The starting design is a nanobody against dual specificity protein phosphatase 23. Structures and binding effects alike are model predictions here, and experiments might show something different.

Target sequence: MASAQPPNFSWVDPGKVAGLAMPRMTAHYQYLLNSGIKHLVTLTERKPPDHDTCPDLTLHHIKINDFCAPTFEQINRFLTIVEEANASGQAVAVHCLHGFGRTGTMLACYLVKSRKISGIDAINEIRRIRRGSIETREQEQMIVQFYQQNKV

Starting nanobody: QVQLVESGGGLVQAGGSLRLSCAASGSTSSFLVKGWYRQAPGKERELVAAIYSNGYTIYADSVKGRFTISRDNAKNTVYLQMNSLKPEDTAVYYCNFPALIPGSGVGGAEHYWGKGTPVTVSS

Residues are numbered sequentially along each chain, without an antibody numbering scheme. The nanobody's CDR1 rests on target His98, Phe100 and Arg131, and its CDR2 on Pro7, Arg24, Leu97 and His98. CDR3 reaches target Arg127, Glu135 and Glu140, while framework residues meet Phe67 and Leu97. Each step mutates the nanobody and is compared with the reference, the best design so far.

Step 1 mutates Tyr56 to Arg in CDR2, where the tyrosine lies against target Pro7. Predicted binding weakens. The variant cannot be placed reliably, so its contacts are unknown, but aromatic rings stack well on proline and a flexible, charged chain may be a poor substitute.

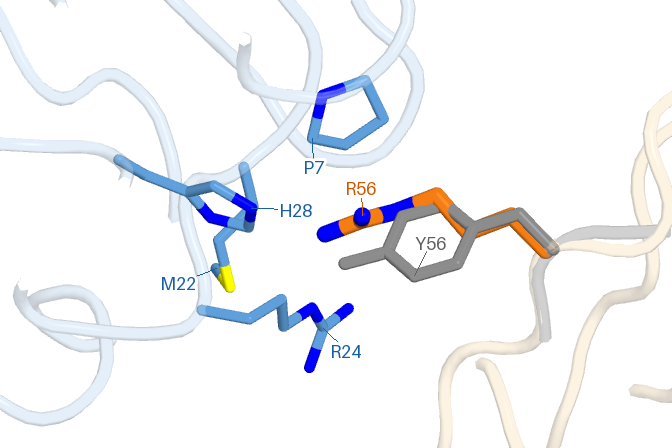
Tyr56 to Arg, overlaid on the earlier pose near target Pro7 and Arg24, with the old side chain gray, the new one orange and target residues blue. Here and below, any dashes link polar atoms that lie close in one sampled model; a bond that most other predictions lack is treated as absent in the text.

Step 2 combines Tyr52 to Gln in CDR2 with Ala99 to Val in CDR3. The tyrosine touches and hydrogen-bonds to target His98, and the alanine meets target Phe100. Once both are made, the binder is expected to grip more loosely than the reference. Its pose is uncertain, and either the lost ring or the added bulk could be responsible.

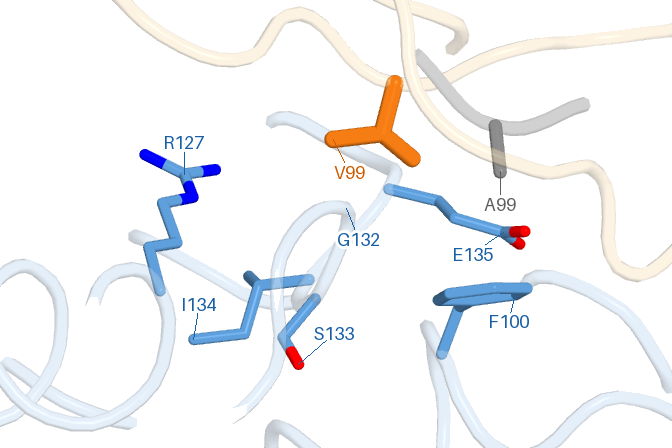
Ala99 to Val near target Phe100 and Glu135.

Step 3 mutates Val33 to Phe in CDR1, where the valine sits against target His98 and Phe100. This variant is predicted to show weaker binding than the reference. No dependable pose emerges, perhaps because the space lacks room for another ring.

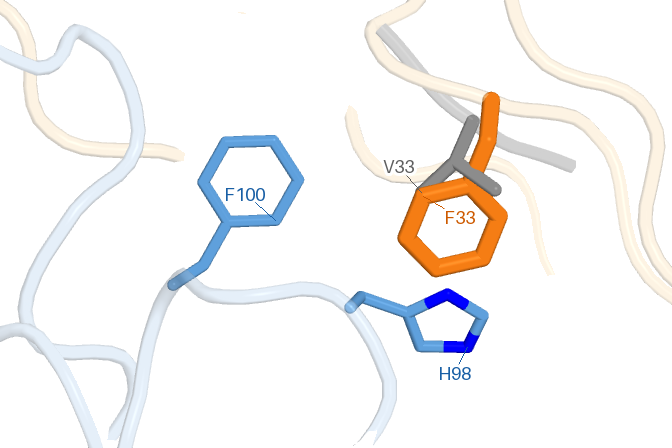
Val33 to Phe beside target His98 and Phe100.

Step 4 pairs Tyr52 to Leu, at the contact with target His98, with Pro102 to Glu, at a CDR3 contact with target Arg131. As modelled, the mutant should bind less avidly than the reference. Glutamate could in principle pair with that arginine, but the placement is too doubtful to tell, and the two effects are confounded.

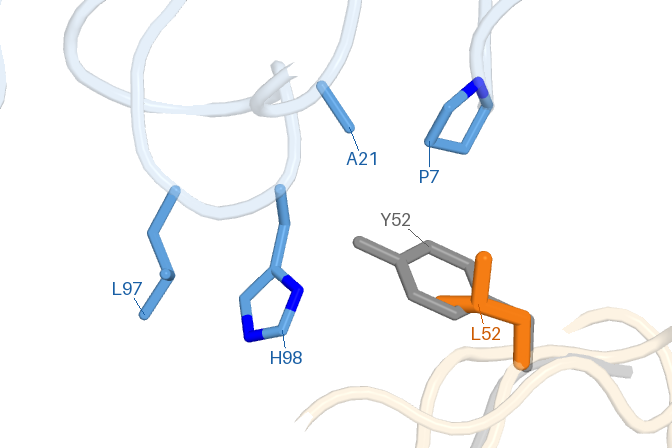
Tyr52 to Leu, overlaid on the earlier pose near target Pro7 and His98.

Step 5 makes Tyr52 to Leu alone, replacing the same partner of target His98. The binder likely ranks below the reference. Its position is again unresolved. Leucine is hydrophobic but has neither a flat ring nor a hydroxyl, so this contact appears to need one or both.

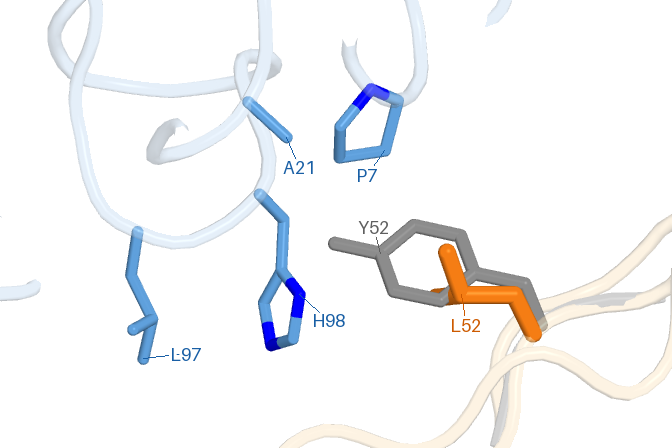
Tyr52 to Leu, overlaid on the earlier pose beside target Leu97 and His98.

Step 6 mutates Ala50 to Met in CDR2, where the alanine only grazes target His98. The computed strength of binding falls. There is no trustworthy pose, though a longer side chain might crowd the histidine.

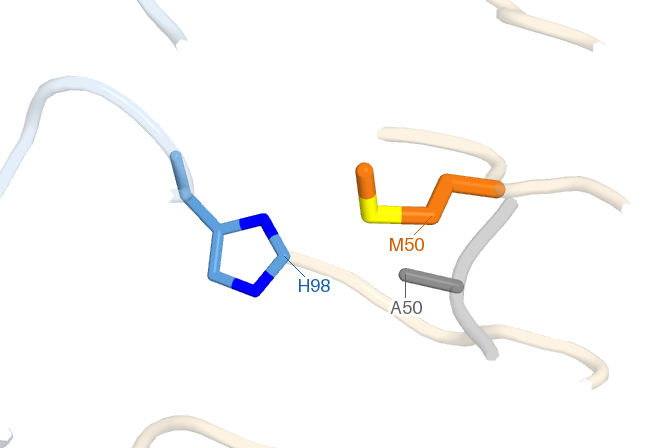
Ala50 to Met beside target His98.

Step 7 mutates Ala109 to Phe in CDR3, where the alanine rests on target Glu135. With this mutation, a looser grip is predicted. The model cannot settle on an arrangement, and a large nonpolar ring may fit badly against this polar surface.

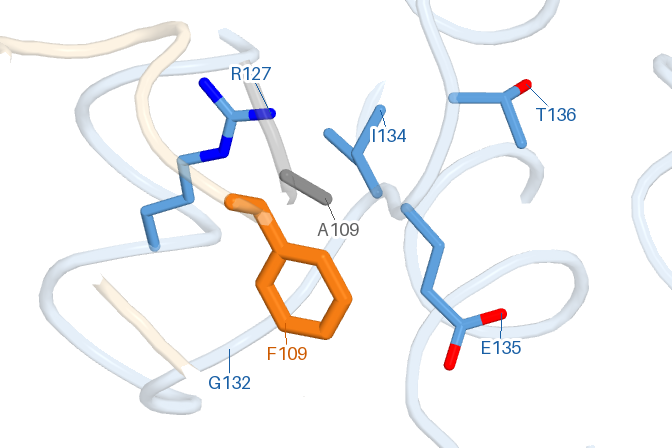
Ala109 to Phe near target Gly132 and Glu135.

Step 8 mutates Gly108 to Arg in CDR3, where the glycine backbone hydrogen-bonds to target Glu140. The variant is predicted to show stronger binding, and it becomes the reference. The arginine forms a salt bridge with Glu140 and lies along Glu135 and Thr136, which probably outweighs its closeness to the positive target residues Arg127 and Arg137. The pose also shifts. Binder Ser30 gains a hydrogen bond to target Arg131, Leu47 reaches His98 and Tyr52 reaches Pro7, while binder Val33 leaves Phe100 and Trp113 leaves Phe67.

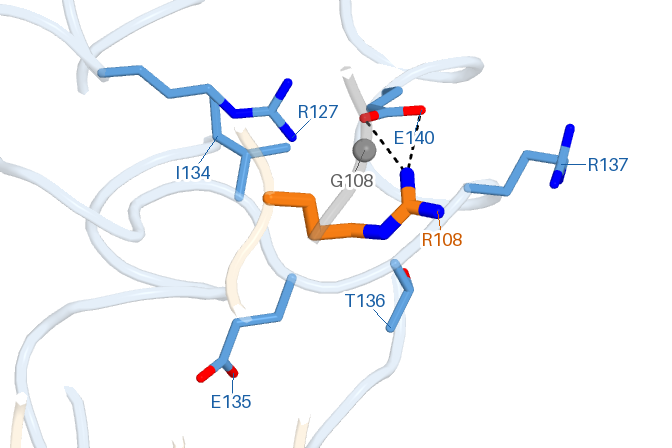
Gly108 to Arg among target Arg127, Glu135, Arg137 and Glu140.

Step 9 mutates Gly107 to Asn in CDR3, where the glycine now just brushes target Arg127 and Gly132. The mutant is expected to bind about as well as the reference, which is retained. The asparagine leans on Arg127 and makes a backbone hydrogen bond with Gly132, but binder Ser30 and Leu32 lose target Arg131. Gains and losses seem to cancel.

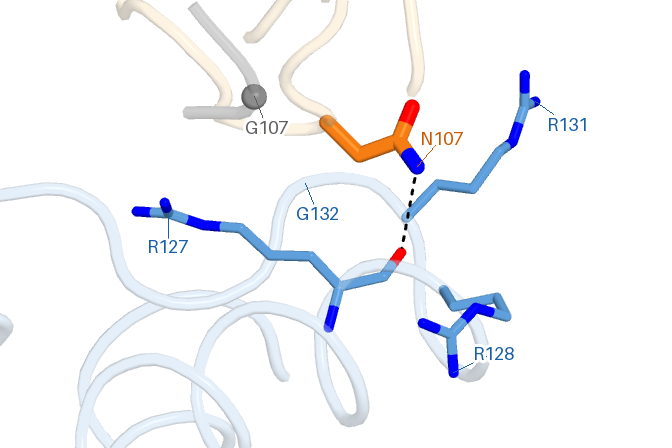
Gly107 to Asn near target Arg127, Arg131 and Gly132.

Step 10 combines Ala50 to Phe with Ile58 to Val, both in CDR2. The alanine skims target His98, and the isoleucine touches target Arg24. With both, the binder likely ranks below the reference. The valine keeps Arg24 and the phenylalanine meets Leu97 and His98, but binder Tyr37 loses a hydrogen bond to His98, and Ser30 and Leu32 lose target Arg131. Crowding at position 50 would fit the methionine result, although this pair alone cannot establish it.

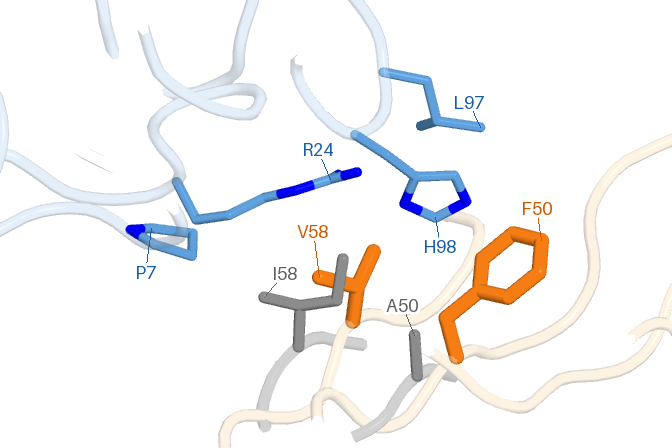
Ala50 to Phe and Ile58 to Val near target Pro7, Arg24, Leu97 and His98.

Step 11 mutates Arg108 to Ser, replacing the side chain that pairs with target Glu140 and lies along Glu135 and Thr136. Predicted binding drops sharply. No reliable pose remains, plausibly because serine has neither the charge nor the reach for a salt bridge.

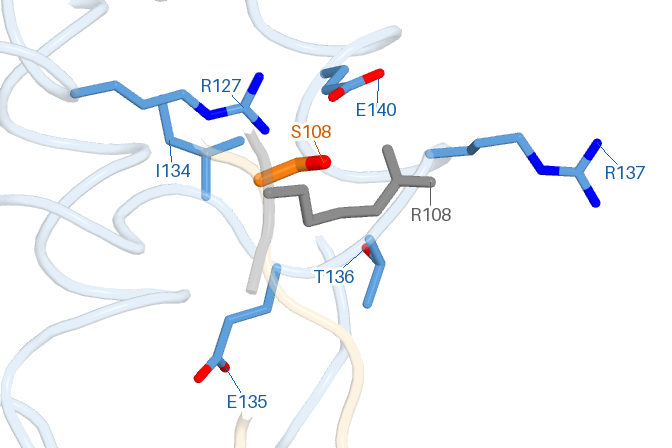
Arg108 to Ser near target Glu135 and Glu140.

Step 12 mutates Ala109 to Tyr, where the alanine now lightly touches target Gly132. Once this is made, the binder is expected to grip far more loosely. As with phenylalanine, the placement is uncertain. The hydroxyl brings no rescue, suggesting that the ring's size is the problem.

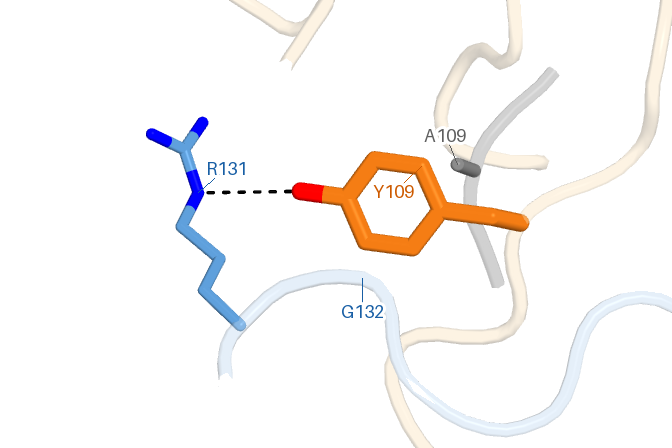
Ala109 to Tyr beside target Arg131 and Gly132.

Step 13 mutates Arg108 to Asn, again at the salt bridge to target Glu140. This variant is predicted to show much weaker binding. Its contacts cannot be read with confidence, but glycine, serine and asparagine all trail arginine, pointing to a need for length, positive charge or both.

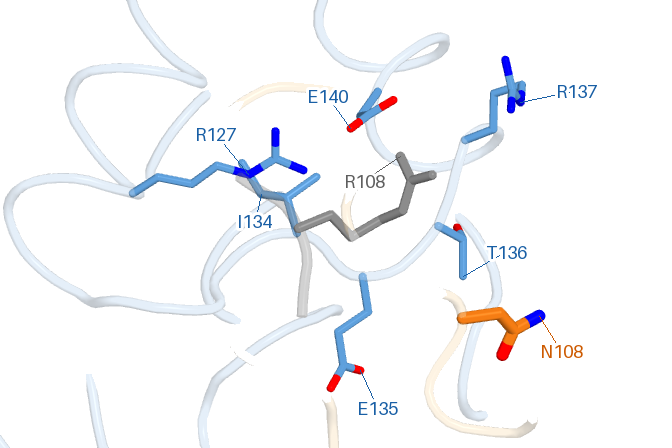
Arg108 to Asn, overlaid on the earlier pose near target Glu135 and Glu140.

Step 14 joins Tyr52 to Arg with Tyr59 to Leu in CDR2. Tyr52 contacts target Pro7 and hydrogen-bonds to His98, while Tyr59 hardly reaches target Arg24. As modelled, the mutant should bind far less avidly. No clear pose is found. Losing Tyr52 is a plausible cause given the earlier results, but position 59 may contribute.

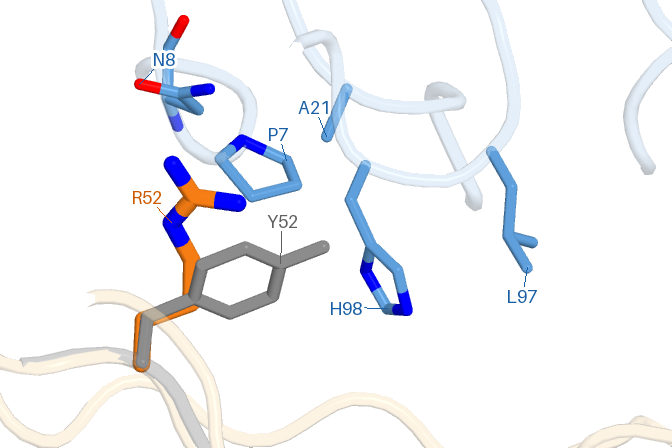
Tyr52 to Arg, overlaid on the earlier pose near target Pro7 and His98.

Step 15 makes Ile58 to Val alone, at the contact with target Arg24. The binder likely ranks far above the reference, and replaces it. The valine now sits against target Pro7, and binder Tyr56 gains target Pro6. Removing a methyl group may let CDR2 settle closer to these prolines, though the contacts hardly explain so large a gain. The result also identifies Ala50 to Phe as the harmful mutation in step 10.

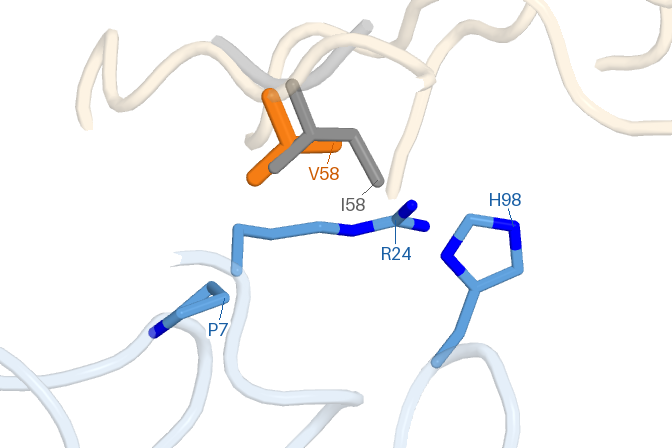
Ile58 to Val near target Pro7, Arg24 and His98.

Step 16 combines Pro98 to Leu with Ile101 to Leu in CDR3, where neither original residue holds a lasting target contact. Computed binding strengthens, and this variant becomes the reference. Leu98 meets target Phe100, while Leu101 still has no stable partner. Binder Gly107 gains a backbone hydrogen bond to target Gly132, Arg108 trades Glu135 and Thr136 for Arg127, and Val33 loses target His98. The new hydrophobic contact is an attractive explanation, but either mutation could reshape the loop, so the credit belongs to the pair.

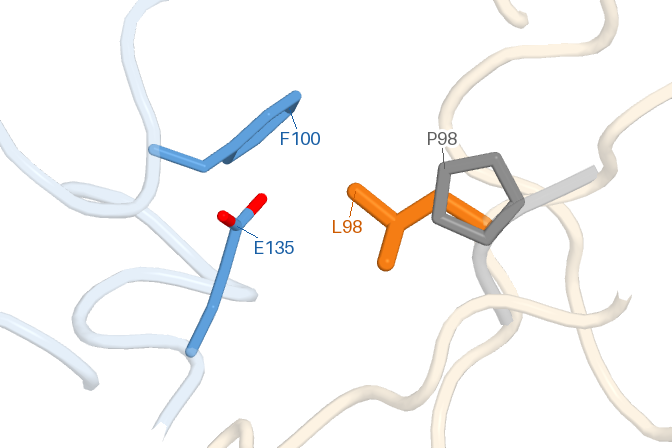
Pro98 to Leu near target Phe100 and Glu135.

Step 17 mutates His111 to Arg in CDR3. The histidine touches target Phe67 and Glu135 and hydrogen-bonds to the latter. With arginine, the predicted grip is about as tight as before, and the reference stays. A salt bridge to Glu135 forms but the Phe67 contact disappears, apparently an even exchange.

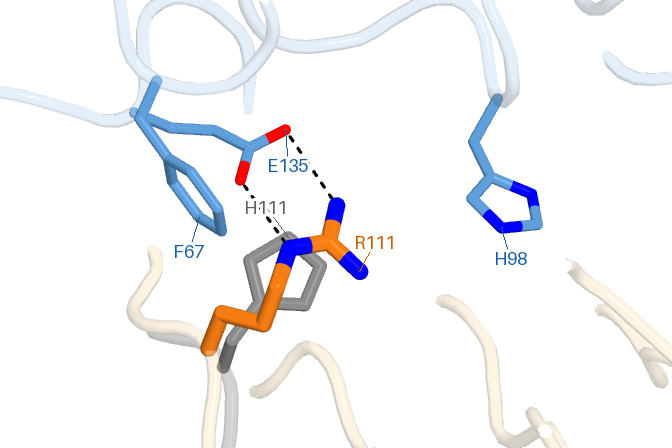
His111 to Arg near target Phe67, His98 and Glu135.

The best design overall is that of step 16, carrying Ile58 to Val, Pro98 to Leu, Ile101 to Leu and Gly108 to Arg. It is predicted to bind far better than the start, with a confidently modelled interface.

Final nanobody: QVQLVESGGGLVQAGGSLRLSCAASGSTSSFLVKGWYRQAPGKERELVAAIYSNGYTVYADSVKGRFTISRDNAKNTVYLQMNSLKPEDTAVYYCNFLALLPGSGVGRAEHYWGKGTPVTVSS

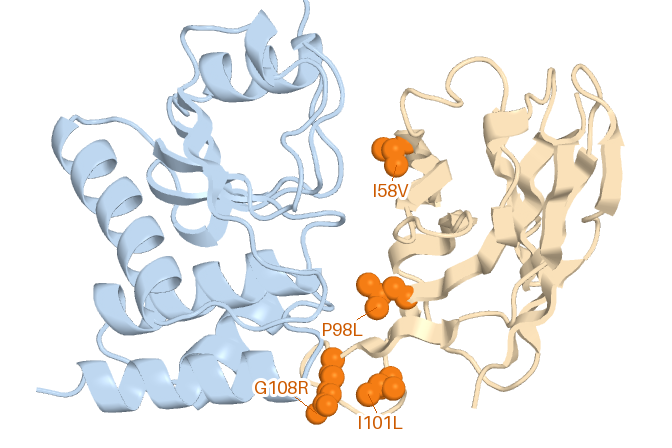
The whole final complex, with the target pale blue, the binder pale orange and side chains that differ from the start as orange spheres.

For this target, the predictions favor a long, positive side chain at binder position 108 to pair with target Glu140. They favor tyrosines at 52 and 56, whose rings lie on target Pro7 while Tyr52 hydrogen-bonds to His98 and Tyr56 to His28 and the Gln5 backbone. Beside them, valine suits position 58 better than isoleucine.

In the final model, binder Leu32, Val33 and Leu98 give target Phe100 an aliphatic cover, Tyr37 and Leu47 support the contact with His98, and binder Leu100 meets Arg131. There is some latitude at 107, where glycine and asparagine fare alike, and at 111, where histidine and arginine do. The predictions argue against bulky side chains at 33, 50 and 109, short neutral ones at 108, and giving up the tyrosine at 52 or 56.